The target is a YlxR domain-containing protein from Cyanophyceae.

Target sequence: MKTNYRRCLSCRRIAPKSEFLRIIRVHPSKTIQLDQGMGRSAYVCPCASCLKTAQHKNRLGRALKVKIPDDIYDQLWERVKNVS

Starting binder sequence: NRKENAEILYEELENEGQELEEQDEESAKKFLKNLREKLKEYSKMNLSEEDKKKVRDLYKEIEKILNSKSDKAKDVIWEIIFGMYEIQIKILQ

Modelled complex:
């Protein structure tokens, strides 16, 4: 995989990382935030189907090995609502 | 500048960690062996005692995983990557 390319957690599409929503488990606090920060990260296409898949059965939480706060999902859905 | 260099270093390490998640346990072990060799080089540098301890501790952690005959290298990749980052940013300064 090329430098700065990432894979969508949901559909597994490979693309430049700027094309994805980024969810970070911040190191070392392990708090969850979006977009910027240092930590283990998951990448999801900014579309309803991919976000729904990432949320289903706690797939995003399993990928980051942490519970994802509901507030984070609210923010992610706002992002998807504002993108086609 | 130092902020840009730290961001570039982090980007490179995150890229490697993301690639290793898609690879097998043998690839993860090879990655750890390469980091072990880098830590050997760092142990010879003029580092603070605190940073020398970080180098030794990370080296021991990698040795433990590689000697254990268990297939757990992938489980520790991100913790090792962040340990390496913490050491490498000190070397850049």
């Amino acid at each position: 995989m090329k430098t700065n390319y990432r894979r969508c957690l949901s559909c597994r599409r490979i693309a430049p990382k700027s094309e994805f929503l980024r969810i970070i488990r911040v190191h070392p606090s392990k708090t969850i935030q979006l977009d910027q920060g240092m930590g283990r990260s998951a990448y999801v296409c900014p579309c309803a189907s991919c976000l729904k898949t990432a949320q289903h059965k706690n797939r995003l939480g399993r990928a980051l090995k942490v519970k994802i706060p509901d507030d984070i999902y609210d923010q992610l859905w706002e992002r998807v609502k504002n993108v086609s | 500048n130092r902020k840009e260099n730290a961001e570039i270093l982090y980007e490179e390490l995150e890229n490697e960690g993301q690639e290793l998640e898609e690879q097998d346990e043998e690839s993860a072990k090879k990655f750890l062996k390469n980091l072990r060799e880098k830590l050997k080089e760092y142990s010879k540098m003029n580092l603070s005692e605190e940073d020398k301890k970080k180098v030794r501790d990370l080296y021991k952690e990698i040795e433990k995983i590689l000697n254990s005959k268990s297939d757990k290298a992938k489980d520790v990749i991100w913790e090792i990557i962040f340990g390496m980052y913490e050491i490498q940013i000190k070397i850049l300064q």

Every structure and every change in binding described here was predicted by computer, and none was measured in the lab.

## Trial 1: Y10P and E21R

Introduced into the binder's first helix, Y10P and E21R gave a predicted affinity far below that of the starting design, our baseline. Y10 had rested against the target's M38 and hydrogen-bonded to its R22 and G39 backbone, while E21 had formed a salt bridge with its R40. The variant could not be placed reliably, so its contacts are unknown. Proline disrupts helices and arginine repels arginine, so either swap could have been responsible.

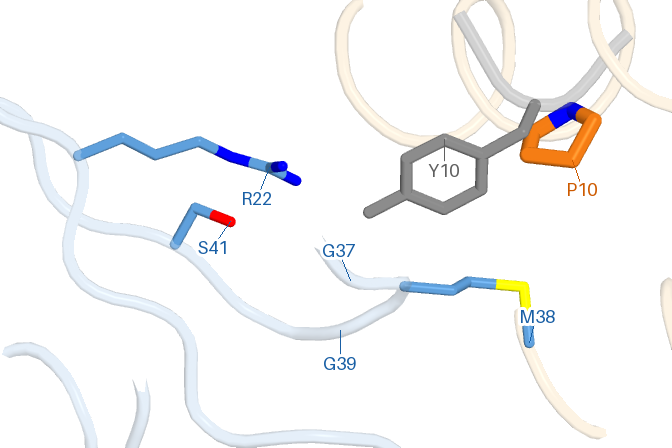
Y10P near the target's R22, M38 and G39, with the old side chain gray, the new one orange and target residues blue. In every panel, a dashed line is a polar contact in that particular model; only those that persist from model to model count as bonds in the text.

## Trial 2: N15F and E19F

Basically, N15F and E19F pushed predicted binding downward. In helix 1, N15 had hydrogen-bonded to the target's R6, and E19 had leaned on its M1. F15 settled against the target's M1 and T3 instead, while F19 only grazed M1 and R7. Large, oily rings may be a poor match for this mostly polar, positively charged stretch.

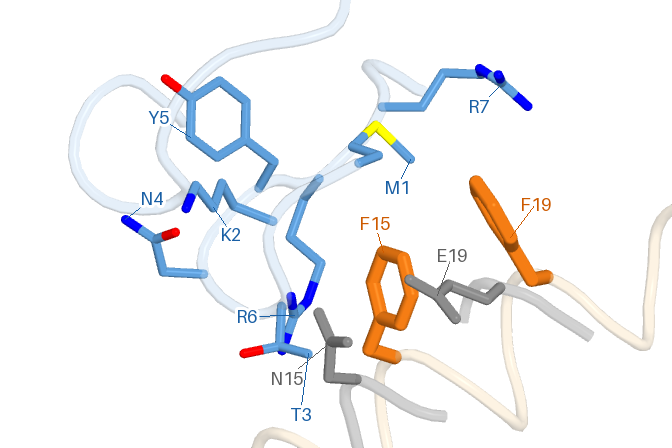
N15F and E19F beside the target's M1, T3, R6 and R7.

## Trial 3: E11D, E21D and Y85Q

For E11D, E21D and Y85Q, the predicted effect was very unfavorable for binding. The binder's E11 and E21 had paired with the target's K17 and R40, and Y85, on helix 4, had lain against its M38. No dependable complex emerged. Aspartate keeps glutamate's charge but has less reach, and glutamine lacks tyrosine's broad ring, so several contacts may have suffered together. The baseline stayed.

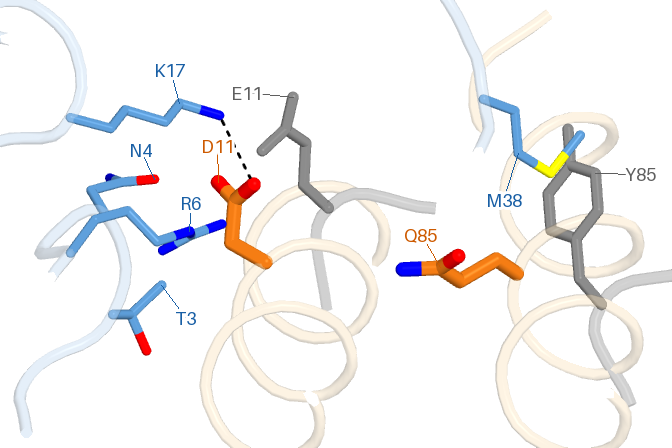
E11D and Y85Q with the target's R6, K17 and M38.

## Trial 4: Y10F and E11D

Here's my read on Y10F with E11D: probably a large loss in affinity, going by the prediction. The variant had no trustworthy binding position. Phenylalanine lacks the hydroxyl that lets the binder's Y10 hydrogen-bond to the target's R22 and G39, and E11D again shortened the partner of the target's K17. Even conservative swaps can be costly, though these two can't be judged separately.

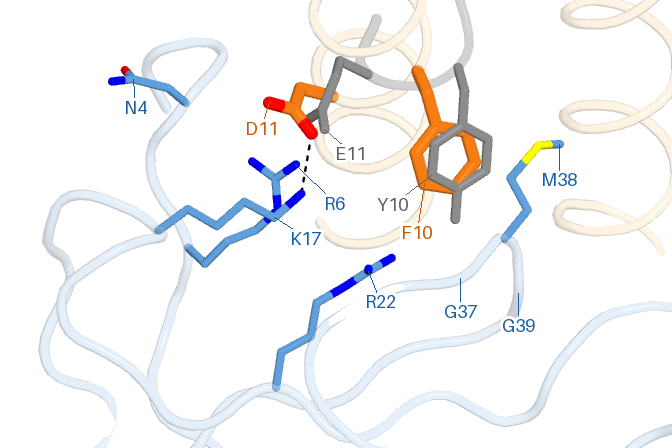
Y10F and E11D near the target's K17, R22, M38 and G39.

## Trial 5: F82I and E86P

Modelled engagement of the target by the F82I and E86P variant waned sharply. On helix 4, F82 had nestled against the target's H27, M38 and G39, while E86 had just brushed H27. The new arrangement was too uncertain to read. Isoleucine branches close to the backbone and may fit that surface poorly, and proline could have distorted the helix.

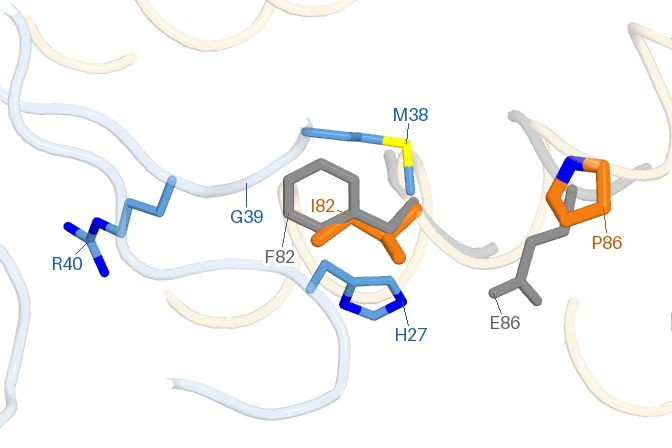
F82I and E86P, laid onto the earlier design's pose, near the target's H27, M38 and G39.

## Trial 6: E19I, E22Y and F82Q

With E19I, E22Y and F82Q made in this binder, predicted binding went far down. E19 had touched the target's M1, E22 had formed salt bridges with its R7 and R12, and F82 had covered the patch around its M38. No convincing complex was found. Removing an acid from beside arginines and making a greasy contact polar are both plausible causes.

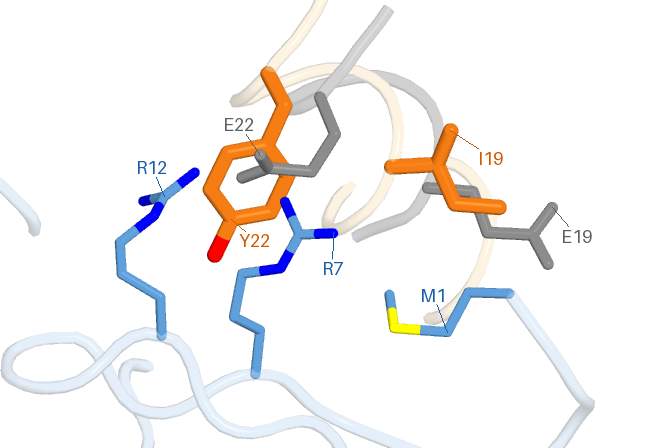
E22Y and E19I with the target's M1, R7 and R12.

## Trial 7: E11S and E14F

Introduced into helix 1, E11S and E14F left the expected affinity severely compromised. The binder's E14 had sat in a web of salt bridges with the target's R6, K17 and R22, also hydrogen-bonding to its Y43, and E11 had shared K17. The variant's placement was unreliable, but neither serine nor phenylalanine can offset positive charge, which likely left that basic cluster without partners.

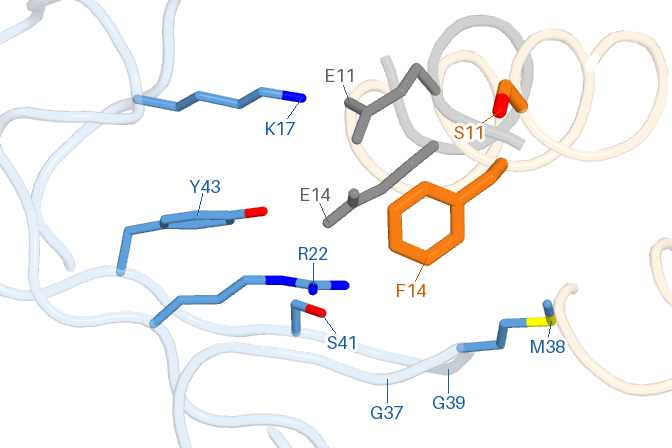
E14F and E11S among the target's K17, R22 and Y43.

## Trial 8: E11Y and W78I

Basically, E11Y and W78I drove computed binding steeply downward, again without a credible bound structure. Tyrosine could not keep the salt bridge from binder position 11 to the target's K17. On helix 4, W78 had lain against the target's R40. A flat aromatic ring is a natural partner for arginine, and the much smaller isoleucine probably could not stand in for it.

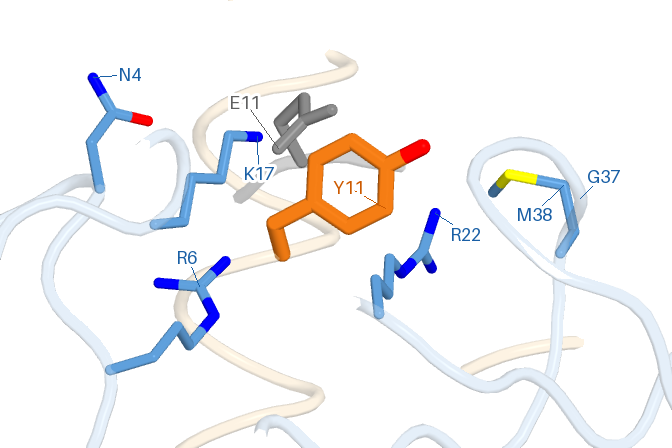
E11Y near the target's R6, K17 and R22.

## Trial 9: S27A and F82M

The predicted effect of S27A with F82M was favorable for binding, and this variant became the baseline. The binder's position 27, in helix 2, made no lasting contact with the target as either residue. M82 kept the old ring's contacts with the target's H27 and M38, though not G39. Flexible methionine may mold to that surface, and alanine may steady its helix, but the contacts alone don't explain the gain.

In this new baseline, the binder's N15 also reached the target's T3 and N4 backbone, E19 hydrogen-bonded to the M1 backbone, E79 paired with K30, and E86 hydrogen-bonded to H27.

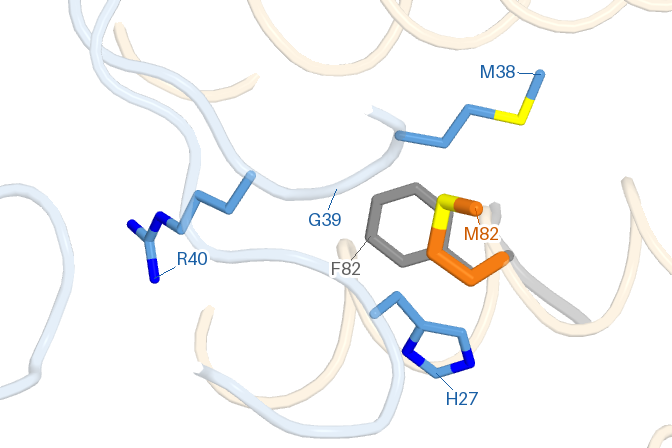
F82M beside the target's H27, M38, G39 and R40.

## Trial 10: E19N, E22A and M82L

My read on E19N, E22A and M82L: probably a loss in affinity, as modelled. N19 gave up the hydrogen bond to the target's M1, and A22 lost the salt bridges to its R7 and R12. L82 still met the target's H27 but traded M38 for G39. The binder's Y10 also let go of the target's R22. With so much changing, leucine's own effect is unclear.

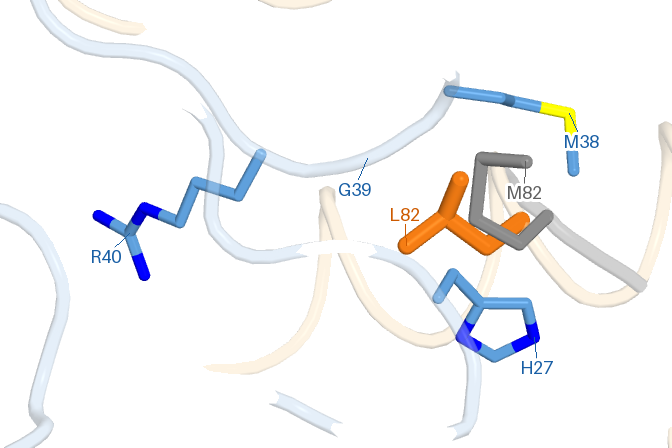
M82L next to the target's H27, M38 and G39.

## Trial 11: E22R and E86I

Predicted engagement of the target by the E22R and E86I variant waned. The binder's R22 still touched the target's R7, but it put positive charge beside R7 and R12, where glutamate had formed salt bridges. I86 lost the hydrogen bond to the target's H27 and found no stable replacement. The binder's N15 and E19 lost their bonds to the target's backbone too. Charge repulsion seems the simplest explanation.

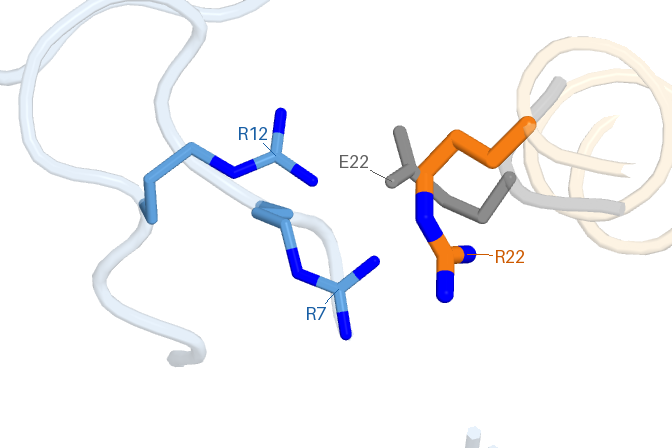
E22R with the target's R7 and R12.

## Trial 12: Y10I, E21D and E22Q

When Y10I, E21D and E22Q were made together, computed binding went down a long way. I10 had no persistent contact with the target, giving up tyrosine's hold on R22, M38 and G39. D21 kept the salt bridge to the target's R40, so a shorter acid could reach it. Q22 offered a hydrogen bond to the target's R12 in place of the salt bridges. The contacts point toward binder positions 10 and 22.

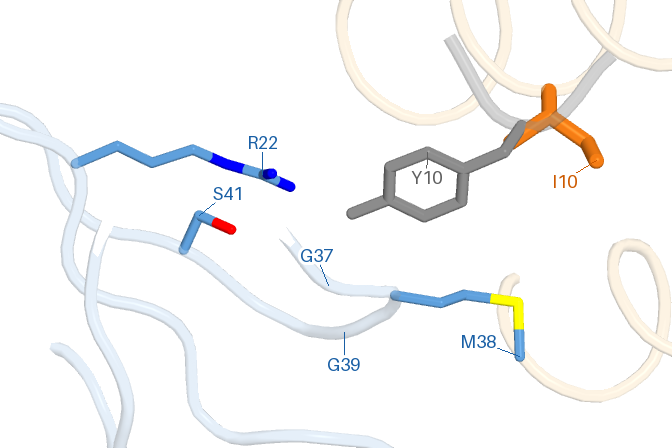
Y10I near the target's R22, M38 and G39.

## Trial 13: E11P, Q18D and E22D

Introduced together, E11P, Q18D and E22D gave a much weaker predicted affinity and no interpretable complex. The binder's Q18 had lain against the target's R6 and Y43 while hydrogen-bonding to its S41 backbone. Aspartate may be too short for that job, or for E22's reach to the target's R7 and R12. Proline removed the acid facing the target's K17 and may have bent helix 1.

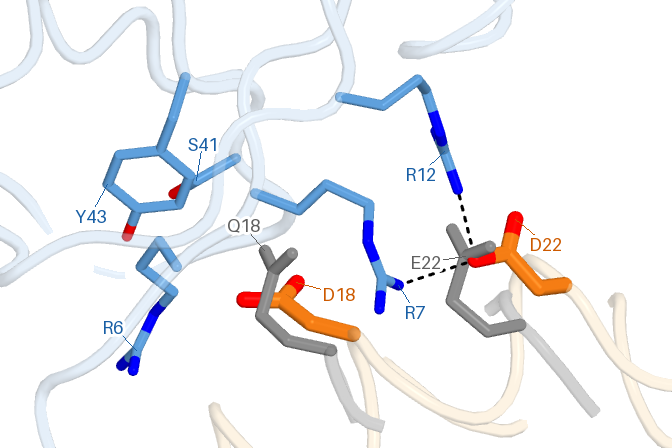
Q18D and E22D with the target's R6, R7, R12, S41 and Y43.

## Trial 14: Q18M, E22K and E86D

Basically, Q18M, E22K and E86D pushed expected binding far downward. M18 stayed against the target's Y43 but lost R6 and, lacking an amide, the hydrogen bond to S41. K22 set a positive charge next to the target's R7, and the shorter D86 only skimmed its H27. As with arginine earlier, a base at binder position 22 probably worked against the interface.

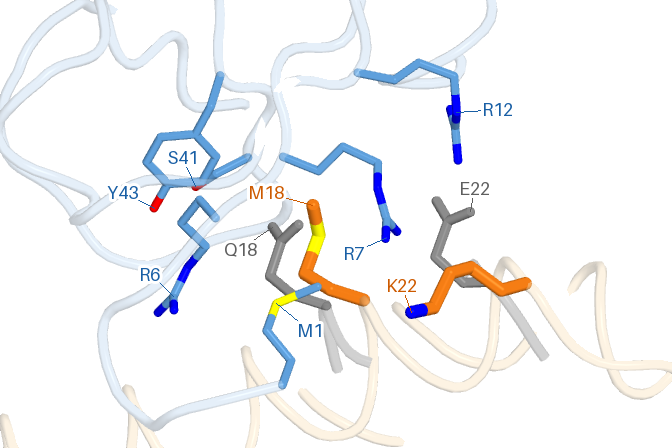
Q18M and E22K near the target's R6, R7, S41 and Y43.

## Trial 15: N15W, E21S and E79Y

For N15W, E21S and E79Y, the modelled effect was strongly unfavorable, and the binder's position was left in doubt. N15 had fitted against the target's T3, N4 and R6, where tryptophan may be too bulky. The other swaps removed the acids that had paired with the target's R40 and K30, presumably weakening the grip of both helix 1 and helix 4.

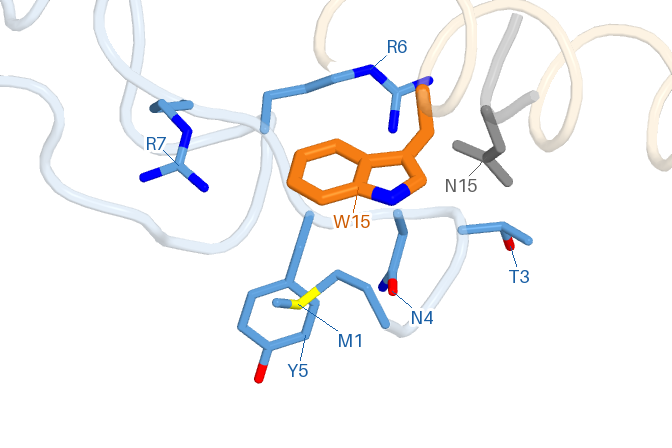
N15W beside the target's T3, N4 and R6.

## Trial 16: E11D and K74G

My read on the prediction for E11D with K74G: probably a large drop in affinity. D11 kept the salt bridge to the target's K17 and added a hydrogen bond to R6 through its own backbone. In helix 4, K74 had made no regular contact, and G74 only grazed the target's R40. Nearby contacts reshuffled, with the binder's N15 and Q18 losing the target's R6 and its D75 gaining R25.

These contacts don't clearly account for the drop. Glycine may have loosened the helix, although every variant carrying E11D fared badly.

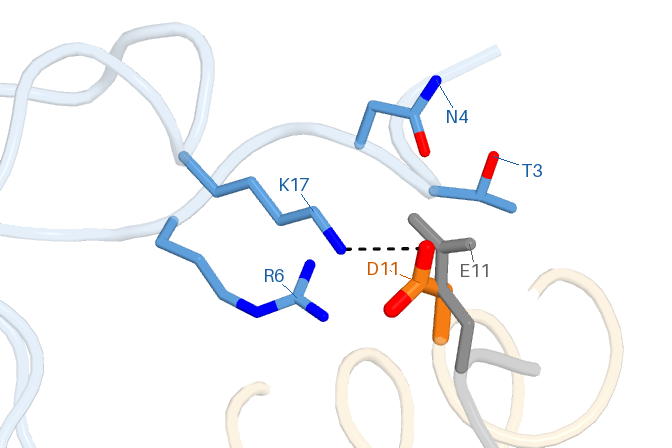
E11D with the target's T3, N4, R6 and K17.

## Trial 17: E79D, G83E and E86L

Computed engagement of the target by the E79D, G83E and E86L variant intensified, making it the new baseline. All three swaps lay on helix 4. D79 kept the salt bridge to the target's K30 and added one to R25. Where glycine had offered nothing, E83 lay against the target's H27 and hydrogen-bonded to it. L86 gave up its own bond to H27 and settled against the target's M38.

The swaps plausibly worked as a set, with position 83 taking over the histidine and freeing position 86 for a greasy contact. The gain came even though the binder's N15 lost its hydrogen bonds and Q18 drew away from the target's Y43.

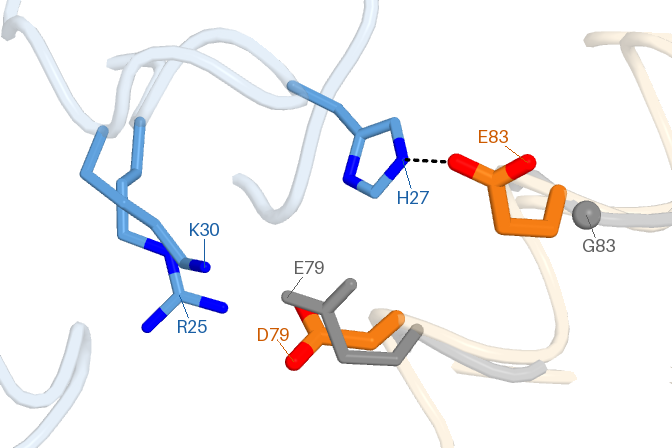
E79D and G83E with the target's R25, H27 and K30.

## Trial 18: E22A and E83D

With E22A and E83D in the binder, predicted binding went down. A22 lost the salt bridges to the target's R7 and R12. D83 kept the hydrogen bond to the target's H27 but no longer lay against it, and the binder's M82 slipped off the target's M38. Both spots may want glutamate's length, and every variant that replaced E22 fell below its baseline.

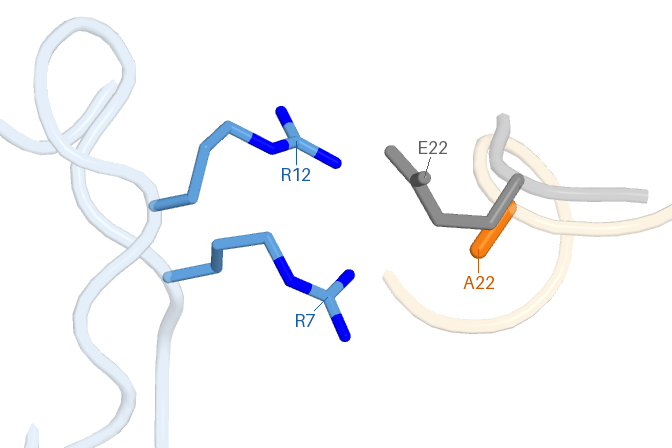
E22A near the target's R7 and R12.

## What this target wants

The best design was the trial 17 variant, which carried S27A, E79D, F82M, G83E and E86L and was predicted to bind far better than the starting design.

Final binder sequence: NRKENAEILYEELENEGQELEEQDEEAAKKFLKNLREKLKEYSKMNLSEEDKKKVRDLYKEIEKILNSKSDKAKDVIWDIIMEMYLIQIKILQ

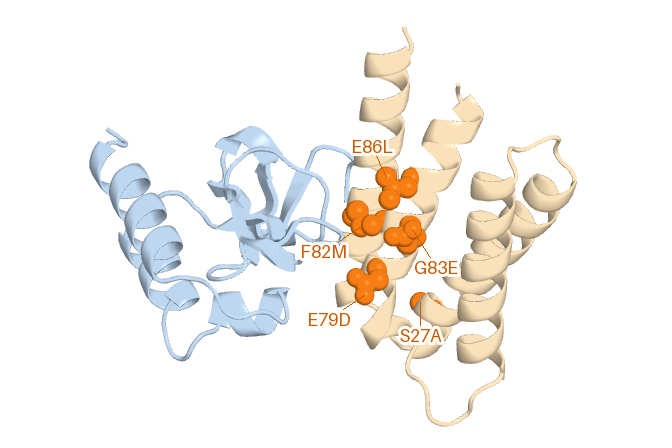
The whole final complex, with the target pale blue, the binder pale orange and the side chains that differ from the start as orange spheres.

The predictions favor an acidic helix 1 laid against the target's basic surface. The binder's E11 and E14 met the cluster of R6, K17 and R22, its E21 met R40, and its E22 met R7 and R12. They also favor keeping the binder's Y10 and Q18, which combine side-chain contact with hydrogen bonds to the target's backbone.

On helix 4, they favor an aromatic residue at position 78 against the target's R40, and hydrophobic side chains around its M38, supplied by M82, Y85 and L86. Acids belong at the edge of that patch, with the binder's D79 facing R25 and K30 and its E83 facing H27.

The predictions argue against positive charge at binder positions 21 and 22, shortening E11, bulky rings at 14 and 15, and introducing proline or glycine into the contact helices. Every trial combined swaps, so these preferences are inferences from patterns rather than verdicts on single residues.